Side-chain substitutions in a minibinder against a bacterial DUF4145 protein

The surface covered by the binder was a mostly helical face of a bacterial DUF4145 domain-containing protein. It ran from the nonpolar side chains near the target's N-terminus, across a stretch rich in aromatic residues, to a polar edge beside a short loop of glycine and serine.

The target sequence, possibly one domain of the protein, was: MSPEIVAWISQQAPGFAQLSLEERNAIADFSMIWSFFEGTRLGGSGGMQRIGQFSEGLEAQGVIGGCGINTYLPYLKQRYIENGQLNYRFHHLHIDRSGNPPEIIDALQNDNASEKTKLIGCLGIIFRLRNNLFHGEKWHYELREQEQNFSNATSFLLRCMQAAG

The starting binder, 90 residues long, was: GVEELEKIFEDIEEFKEILKELIKLVPDNPDLLAYLEIFLEFLEKQYKKYKKKFLEDPYDEDFQESLKSLFESGSFVFIVLFLMVKIDLQ

Structure prediction before any mutation:
């Protein structure tokens, strides 16, 4: 094992060990399922363009209704909208780092958005969660009490992959 | 460049070897074994796929981006699973 990998693991270990079993499992599940989704459905690269292409494919098949938007999107609205406005948790997604895709805000704030726009918005939020998890330091304070966030994202990704066949 | 890509393949080979050793350390934890075995199988399939693409055209930009993305996500999963084994052994 390279010294760089050993050093990184040693730095992360105390924070990860402080998480509950449920929180650790949710992180493992999400990171593995995102990797499968990215590798098998997005052509190996997770970006908003590839998410759009995936979503257009599901639209052409007529299967977006099987993805579970009607369950997952209400959870996202509850998490990211307070008093009709986007809250601090939404701003911590940093969607500007992925090009400010309009589908994310449109899905959260426009009930009349198309099914495709809602799908892209949900997957875009998950892509931002993945980037914050993989690139940022979330191992100690930011990962606590996020079990439901990761579990709901994982369930949505699974349904999207099942709908795609 | 190409040297960066070759380092990625070396690191993935190391991840696979370590995963094989981790599997031996937790024989009584079927859920953790499932994580490790499923991930090892995923890495082996992705490694074979991208190694073939590397030999065909290492300068393809889509290939390079995809390999780097696999390495980023795969490194994170590896670290999570490594830590889960460490905790299980305490």
């Amino acid at each position: 094992m390279s010294p760089e990998i050993v050093a990184w693991i040693s730095q992360q270990a105390p924070g990860f060990a402080q998480l509950s079993l449920e929180e650790r499992n949710a992180i493992a599940d999400f990171s593995m399922i995102w990797s499968f989704f990215e590798g098998t459905r997005l052509g190996g690269s997770g970006g908003m363009q590839r998410i759009g292409q995936f979503s257009e494919g599901l639209e052409a098949q007529g299967v977006i209704g099987g993805c579970g938007i009607n369950t997952y999107l209400p959870y996202l609205k509850q998490r990211y909208i307070e008093n009709g406005q986007l809250n601090y948790r939404f701003h911590h997604l940093h969607i500007d780092r992925s090009g400010n895709p309009p589908e994310i805000i449109d899905a959260l704030q426009n009930d009349n958005a198309s099914e495709k726009t809602k799908l892209i918005g949900c997957l875009g939020i998950i892509f931002r969660l993945r980037n914050n998890l993989f690139h940022g330091e979330k191992w100690h304070y930011e990962l606590r009490e996020q079990e439901q966030n990761f579990s709901n994202a994982t369930s949505f990704l699974l349904r999207c992959m099942q709908a795609a066949g | 460049g190409v040297e960066e890509l070759e380092k990625i393949f070396e690191d993935i080979e190391e991840f696979k070897e370590i995963l094989k050793e981790l599997i031996k350390l937790v024989p009584d934890n079927p859920d953790l074994l499932a994580y490790l075995e499923i991930f090892l199988e995923f890495l082996e399939k992705q490694y074979k796929k991208y190694k073939k693409k590397f030999l065909e055209d290492p300068y393809d930009e889509d290939f390079q981006e995809s390999l780097k993305s696999l390495f980023e996500s795969g490194s994170f999963v590896f670290i999570v699973l490594f830590l889960m084994v460490k905790i299980d052994l305490q």

Nothing was measured: every structure and outcome described here came from computational prediction. The binder laid its third helix along the target, with its second helix alongside and its first reaching the N-terminus. Each round made one substitution in the parent sequence, meaning the best design up to that point, and compared the variant with it.

The first round made S73->H in the third helix, where the serine rested against target F134. The variant underperformed the parent sequence in silico. The histidine kept that contact and added a hydrogen bond to target S35, so an extra hydrogen bond was no guarantee of improvement. Its rigid ring may have been awkward to accommodate here.

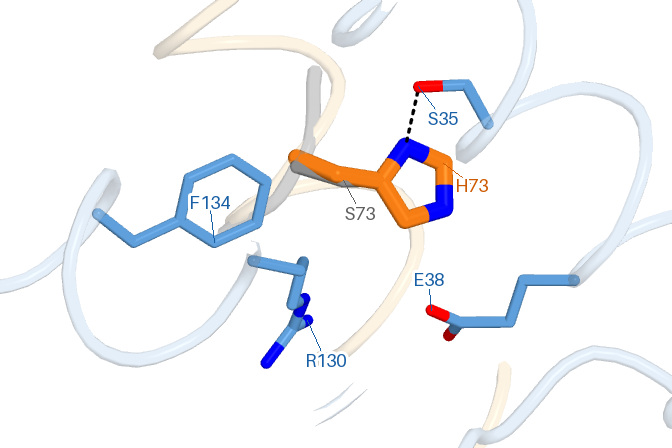
S73->H near target S35, E38, R130 and F134, with the old side chain in gray, the new one in orange and target residues in blue. Each close-up shows one of several predicted models, with close polar atoms joined by dashes; the text follows the consensus of the predictions, so the two can differ.

Near the end of the same helix, I87->L replaced an isoleucine lying against target F16, A17 and R24. In silico, the two designs were about level. Leucine reached the same residues, and binder S73 picked up a hydrogen bond to target R130. This site apparently accepted either branching pattern in a nonpolar side chain of this size. Isoleucine was retained.

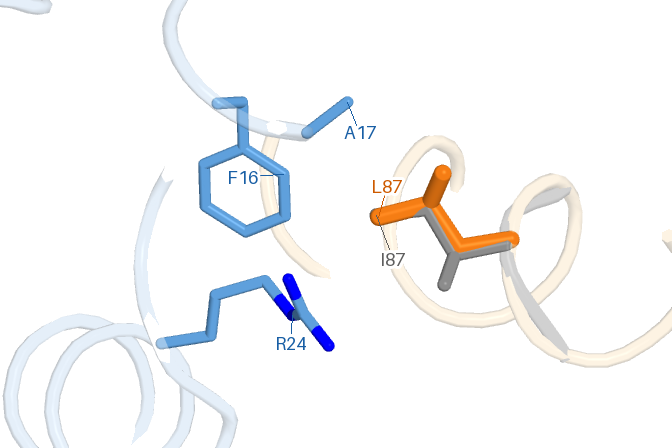
I87->L beside target F16, A17 and R24.

The next round tried I79->F, at a third-helix position that touched target W8 and I9. This design underperformed in silico. Phenylalanine kept both neighbours and extended to target Q12 and W139, while the bond from binder S73 to target R130 appeared again. The added contacts did not explain the result, although a broad, inflexible ring might have crowded the site.

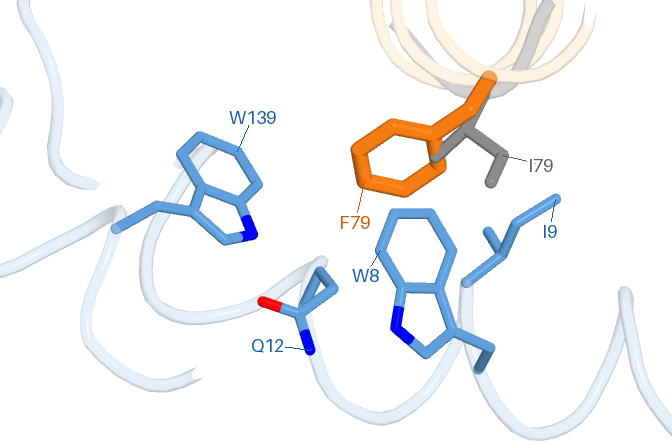
I79->F among target W8, I9, Q12 and W139.

E65->K reversed the charge of a third-helix glutamate that sat against S45 in the target's loop. It underperformed in silico by a wide margin. The lysine only grazed S45. Farther away, binder F76 lost target I27 and binder L83 lost target A13, though binder S73 bonded to target R130. A long, positive side chain may have been unwelcome at this edge, which lay in the general vicinity of that arginine, and may have shifted the helix.

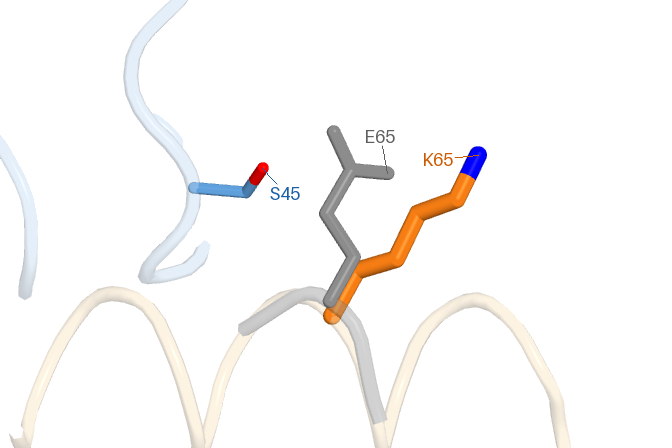
E65->K next to target S45.

E65->A then cut the same glutamate, the neighbour of target S45, back to a methyl group. This variant roughly matched the parent sequence in silico and was not adopted. Alanine also made little contact with S45. Taken together, the two variants suggested that the glutamate was dispensable and that the earlier penalty came from introducing lysine.

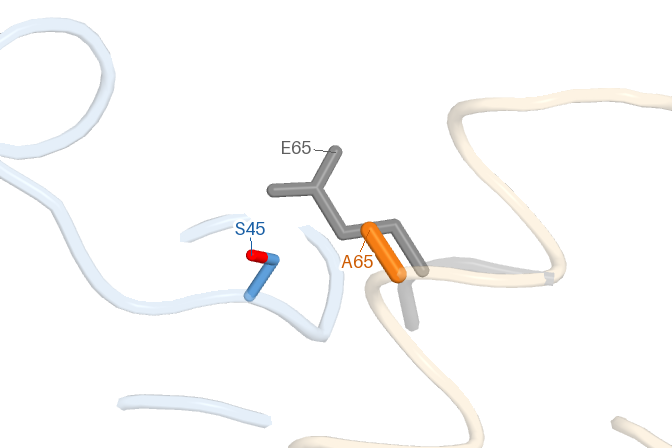
E65->A next to target S45.

In the second helix, Y50->L replaced a tyrosine that only brushed target G43 and G44. The result was a severe underperformance in silico. The model could no longer place the binder on the target with confidence. Such faint contacts did not account for so large a change; the tyrosine may have supported the binder's own fold.

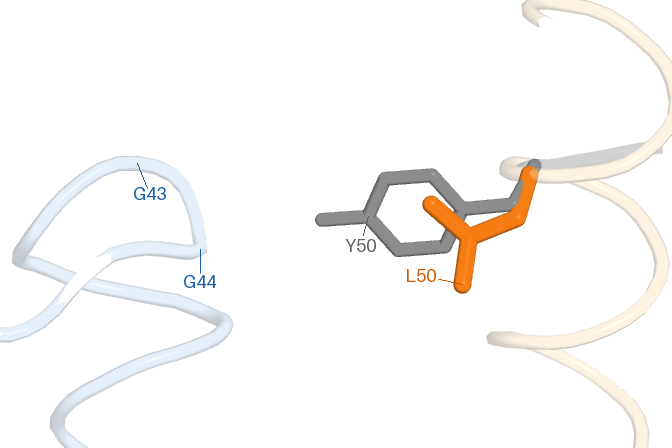
Y50->L near target G43 and G44, with the variant overlaid on the earlier design's pose.

M84->R altered a third-helix methionine nestled against target F16 and A28. Arginine underperformed methionine heavily in silico, and no reliable binding arrangement emerged. Both side chains are long and flexible, but arginine ends in a charged group that is costly to strip of water. That cost probably made it a poor partner for a phenyl ring and a methyl group.

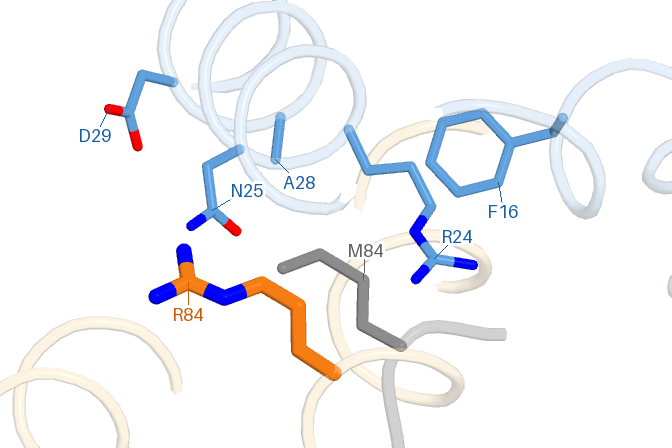
M84->R with target F16, R24, N25, A28 and D29.

Another round placed arginine through I79->R, where the isoleucine lay against target W8 and I9. In silico it made little difference, and the parent sequence stood. Arginine preserved both contacts and also met target I5. Its flexible stem could plausibly supply nonpolar surface while its charged tip found water, an adjustment unavailable to the phenylalanine tried earlier. Shape seemed to matter more than polarity here.

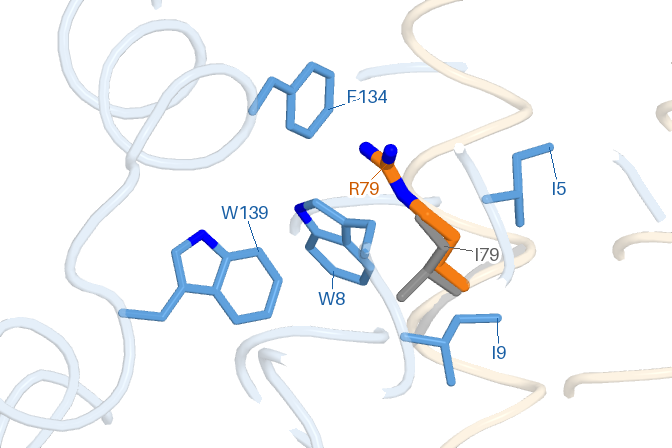
I79->R with target I5, W8, I9, F134 and W139.

E14->Q neutralized a first-helix glutamate that touched target M1 and hydrogen-bonded to its backbone. The variant performed on a par with the parent sequence in silico and was set aside. Glutamine held no consistent contact with the target; meanwhile binder I79 gained target Q12 and binder L83 lost target A13. A hydrogen bond at an exposed chain end competes with water, which may be why losing it cost so little.

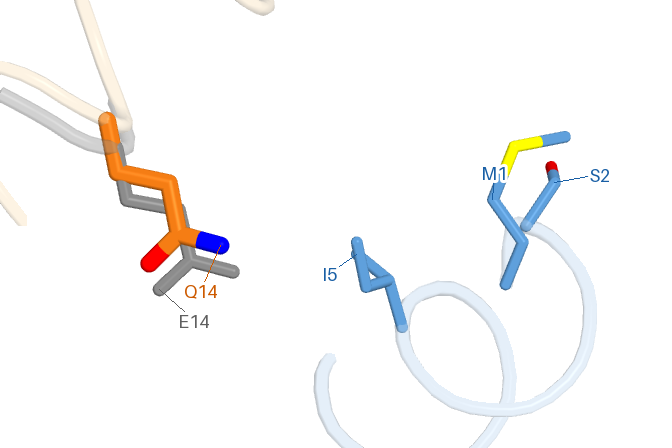
E14->Q near target M1, S2 and I5.

E72->N changed a third-helix glutamate that formed a salt bridge with target R130 and both touched and hydrogen-bonded to target H135. The design badly underperformed in silico, leaving the position of the binder uncertain. Asparagine is shorter and uncharged, so it could not form the salt bridge and probably lacked the reach to serve both partners.

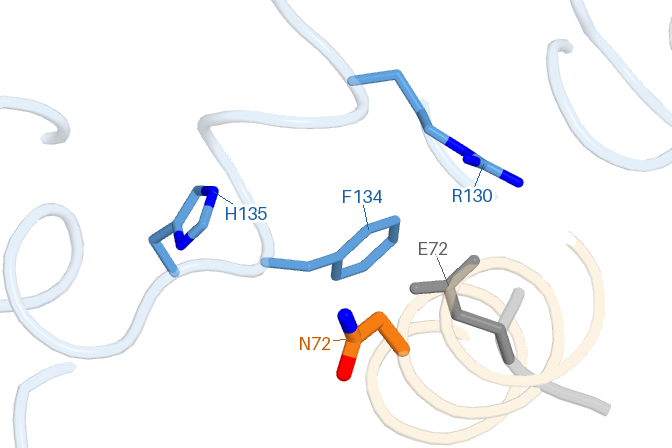
E72->N near target R130, F134 and H135.

L83->I exchanged isomers in the third helix, where the leucine contacted target A13 and F16. Modest as the chemical change was, it underperformed sharply in silico. Isoleucine kept only F16, while binder M84 lost target A28 and binder I87 lost target F16. Branching closer to the backbone likely disturbed the fit of this whole stretch. The reverse exchange had been harmless a turn away, at binder position 87.

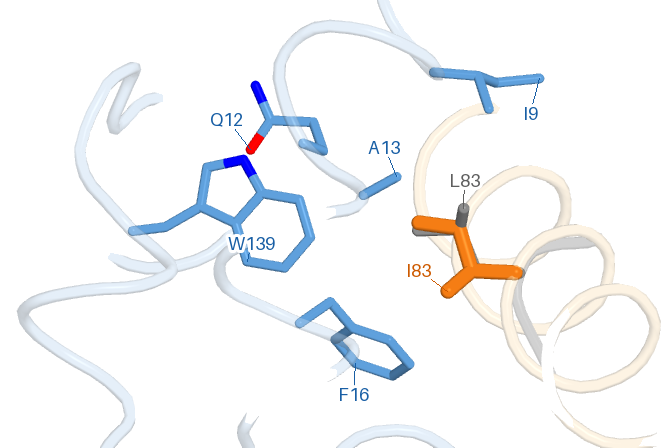
L83->I among target I9, Q12, A13, F16 and W139.

F76->Y added a hydroxyl to a third-helix ring surrounded by target I27, S31, L133, F134 and W139. The tyrosine design underperformed in silico. Of those neighbours only F134 remained, although binder I79 now reached target Q12. The largely nonpolar pocket seemed to offer neither room nor a good partner for the hydroxyl, which may have displaced the ring.

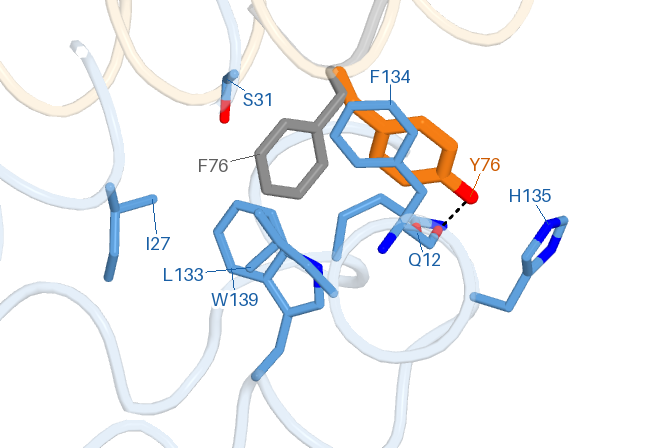
F76->Y with target Q12, I27, S31, L133, F134, H135 and W139.

E72->P returned to the glutamate that paired with target R130 and H135. In silico, it underperformed the parent sequence drastically, and the complex could not be modelled with confidence. Like asparagine, proline removed the negative charge. It also lacks the backbone amide hydrogen that a helix uses, so it may have distorted the third helix as well.

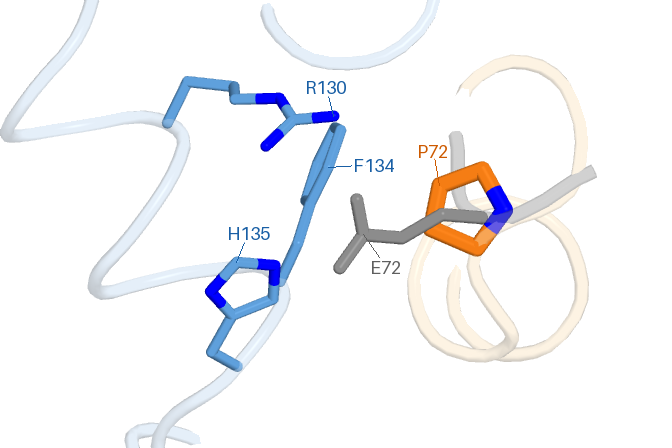
E72->P near target R130, F134 and H135, with the variant overlaid on the earlier design's pose.

Y35->K replaced a second-helix tyrosine that lay across target A28, D29 and M32 and hydrogen-bonded to D29. Lysine underperformed it greatly in silico. No dependable docking was found. Although lysine could in principle pair with the aspartate, it probably could not replace a flat ring that covered nonpolar surface while holding a hydroxyl in position.

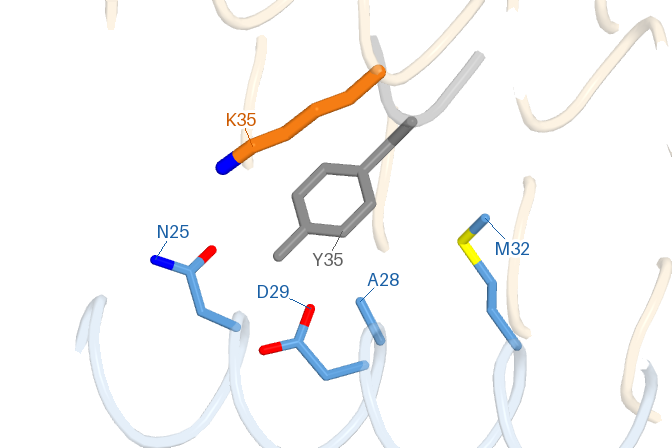
Y35->K near target N25, A28, D29 and M32, with the variant overlaid on the earlier design's pose.

V77->A shortened a third-helix side chain in contact with target S31 and M32. The smaller residue underperformed in silico. Alanine kept S31 but fell short of M32. New hydrogen bonds from binder K49 to the backbone of target G39 and from binder S73 to target R130, along with a contact between binder V80 and target I27, did not compensate. The missing methyl groups likely left a gap beside the methionine.

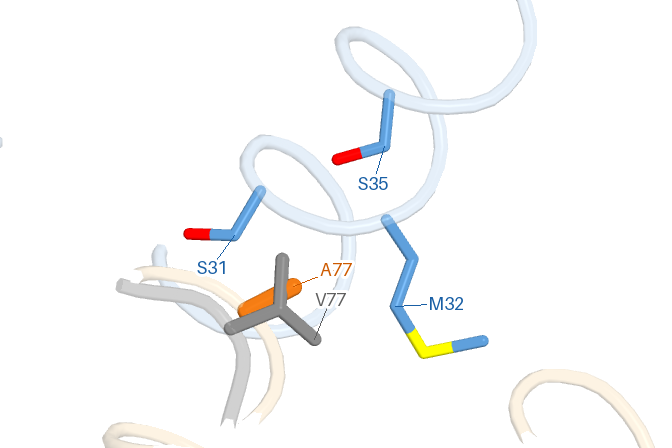
V77->A beside target S31, M32 and S35.

F82->Y added a hydroxyl to a third-helix phenylalanine that made only glancing contact with target I9. This variant outperformed the parent sequence in silico and took its place. Tyrosine settled against both I9 and M1 of the target. No hydrogen bond to the target appeared, so the gain may have come from fuller coverage of the N-terminal patch. Unlike at binder position 76, the hydroxyl was probably near enough to the rim to stay in water.

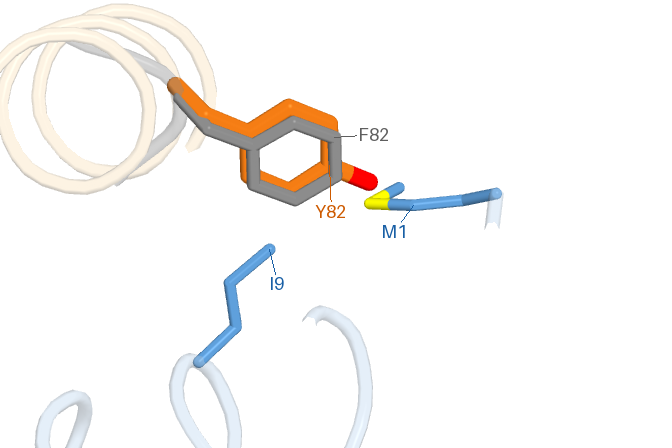
F82->Y beside target M1 and I9.

With Y82 carried forward in the binder, E72->Y put an aromatic ring in place of the glutamate bonded to target R130 and H135. It underperformed the new parent sequence in silico by a large margin. Tyrosine leaned on target R130 and F134, but the salt bridge and the bond to H135 were gone. Binder S69 traded its contact with target S45 for a hydrogen bond to the backbone of target G44. All the replacements tried here lacked the carboxylate, which pointed to that group as the feature that mattered.

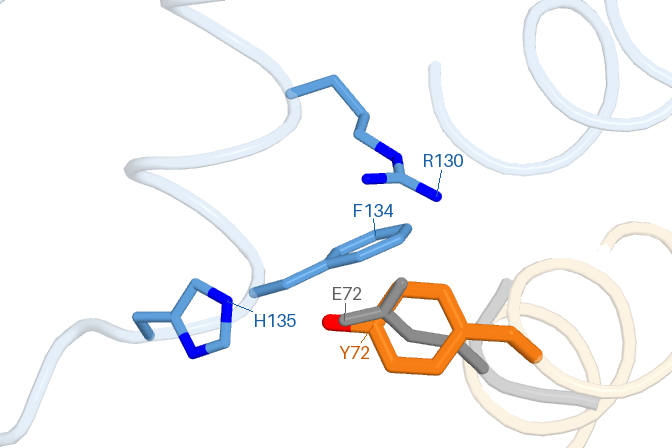
E72->Y near target R130, F134 and H135.

S73->N changed a serine that, in this parent sequence, touched target F134 and hydrogen-bonded to target E38. In silico, asparagine outperformed serine, and the substitution was kept. It preserved both interactions, added contact with target S35 and hydrogen-bonded to target R130. Binder I79 and V80 both gained contact with target W139, while binder L81 lost target M32. An amide can donate and accept hydrogen bonds at once, which likely let it bridge E38 and R130 in a way the bulkier histidine had not.

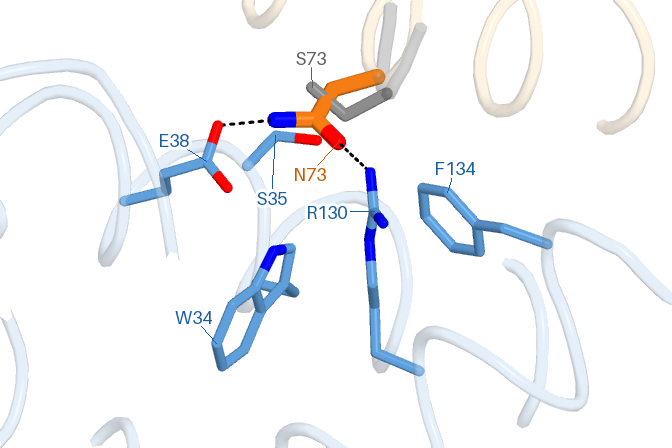
S73->N among target W34, S35, E38, R130 and F134.

The best design overall therefore carried S73->N/F82->Y. It far outperformed the starting binder in silico, and its interface was predicted with confidence.

Its sequence was: GVEELEKIFEDIEEFKEILKELIKLVPDNPDLLAYLEIFLEFLEKQYKKYKKKFLEDPYDEDFQESLKSLFENGSFVFIVLYLMVKIDLQ

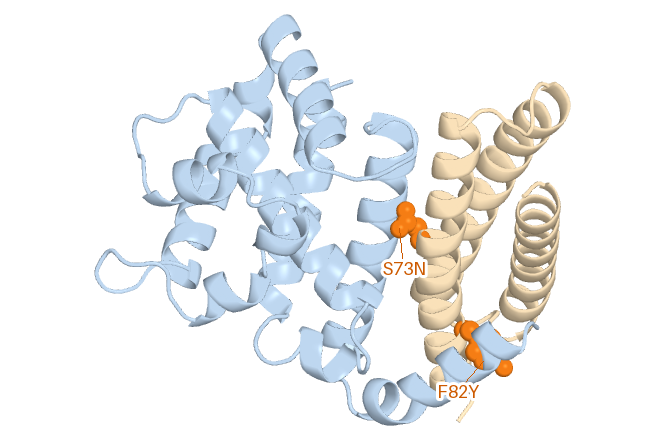
The final complex, with the target in pale blue, the binder in pale orange and the side chains that differ from the start as orange spheres.

For this target, the predictions favored a closely fitted nonpolar core along the binder's third helix: phenylalanine at 76 in the pocket formed by target I27, L133, F134 and W139, valine at 77 against target M32, and leucine at 83 and methionine at 84 around target F16. At the polar edge they favored glutamate at 72 for target R130 and H135, and asparagine at 73 between target E38 and R130. Tyrosine was preferred at binder position 35 over target D29 and M32, at 82 by the target's N-terminus, and at 50 for less clear reasons.

Binder positions 14, 65, 79 and 87 each tolerated some change. The predictions disfavored removing the carboxylate at 72, adding positive charge at 35, 65 or 84, and placing histidine at 73 or phenylalanine at 79. They also argued against even small alterations to the core, whether a hydroxyl at 76, a shorter side chain at 77 or a shifted branch at 83.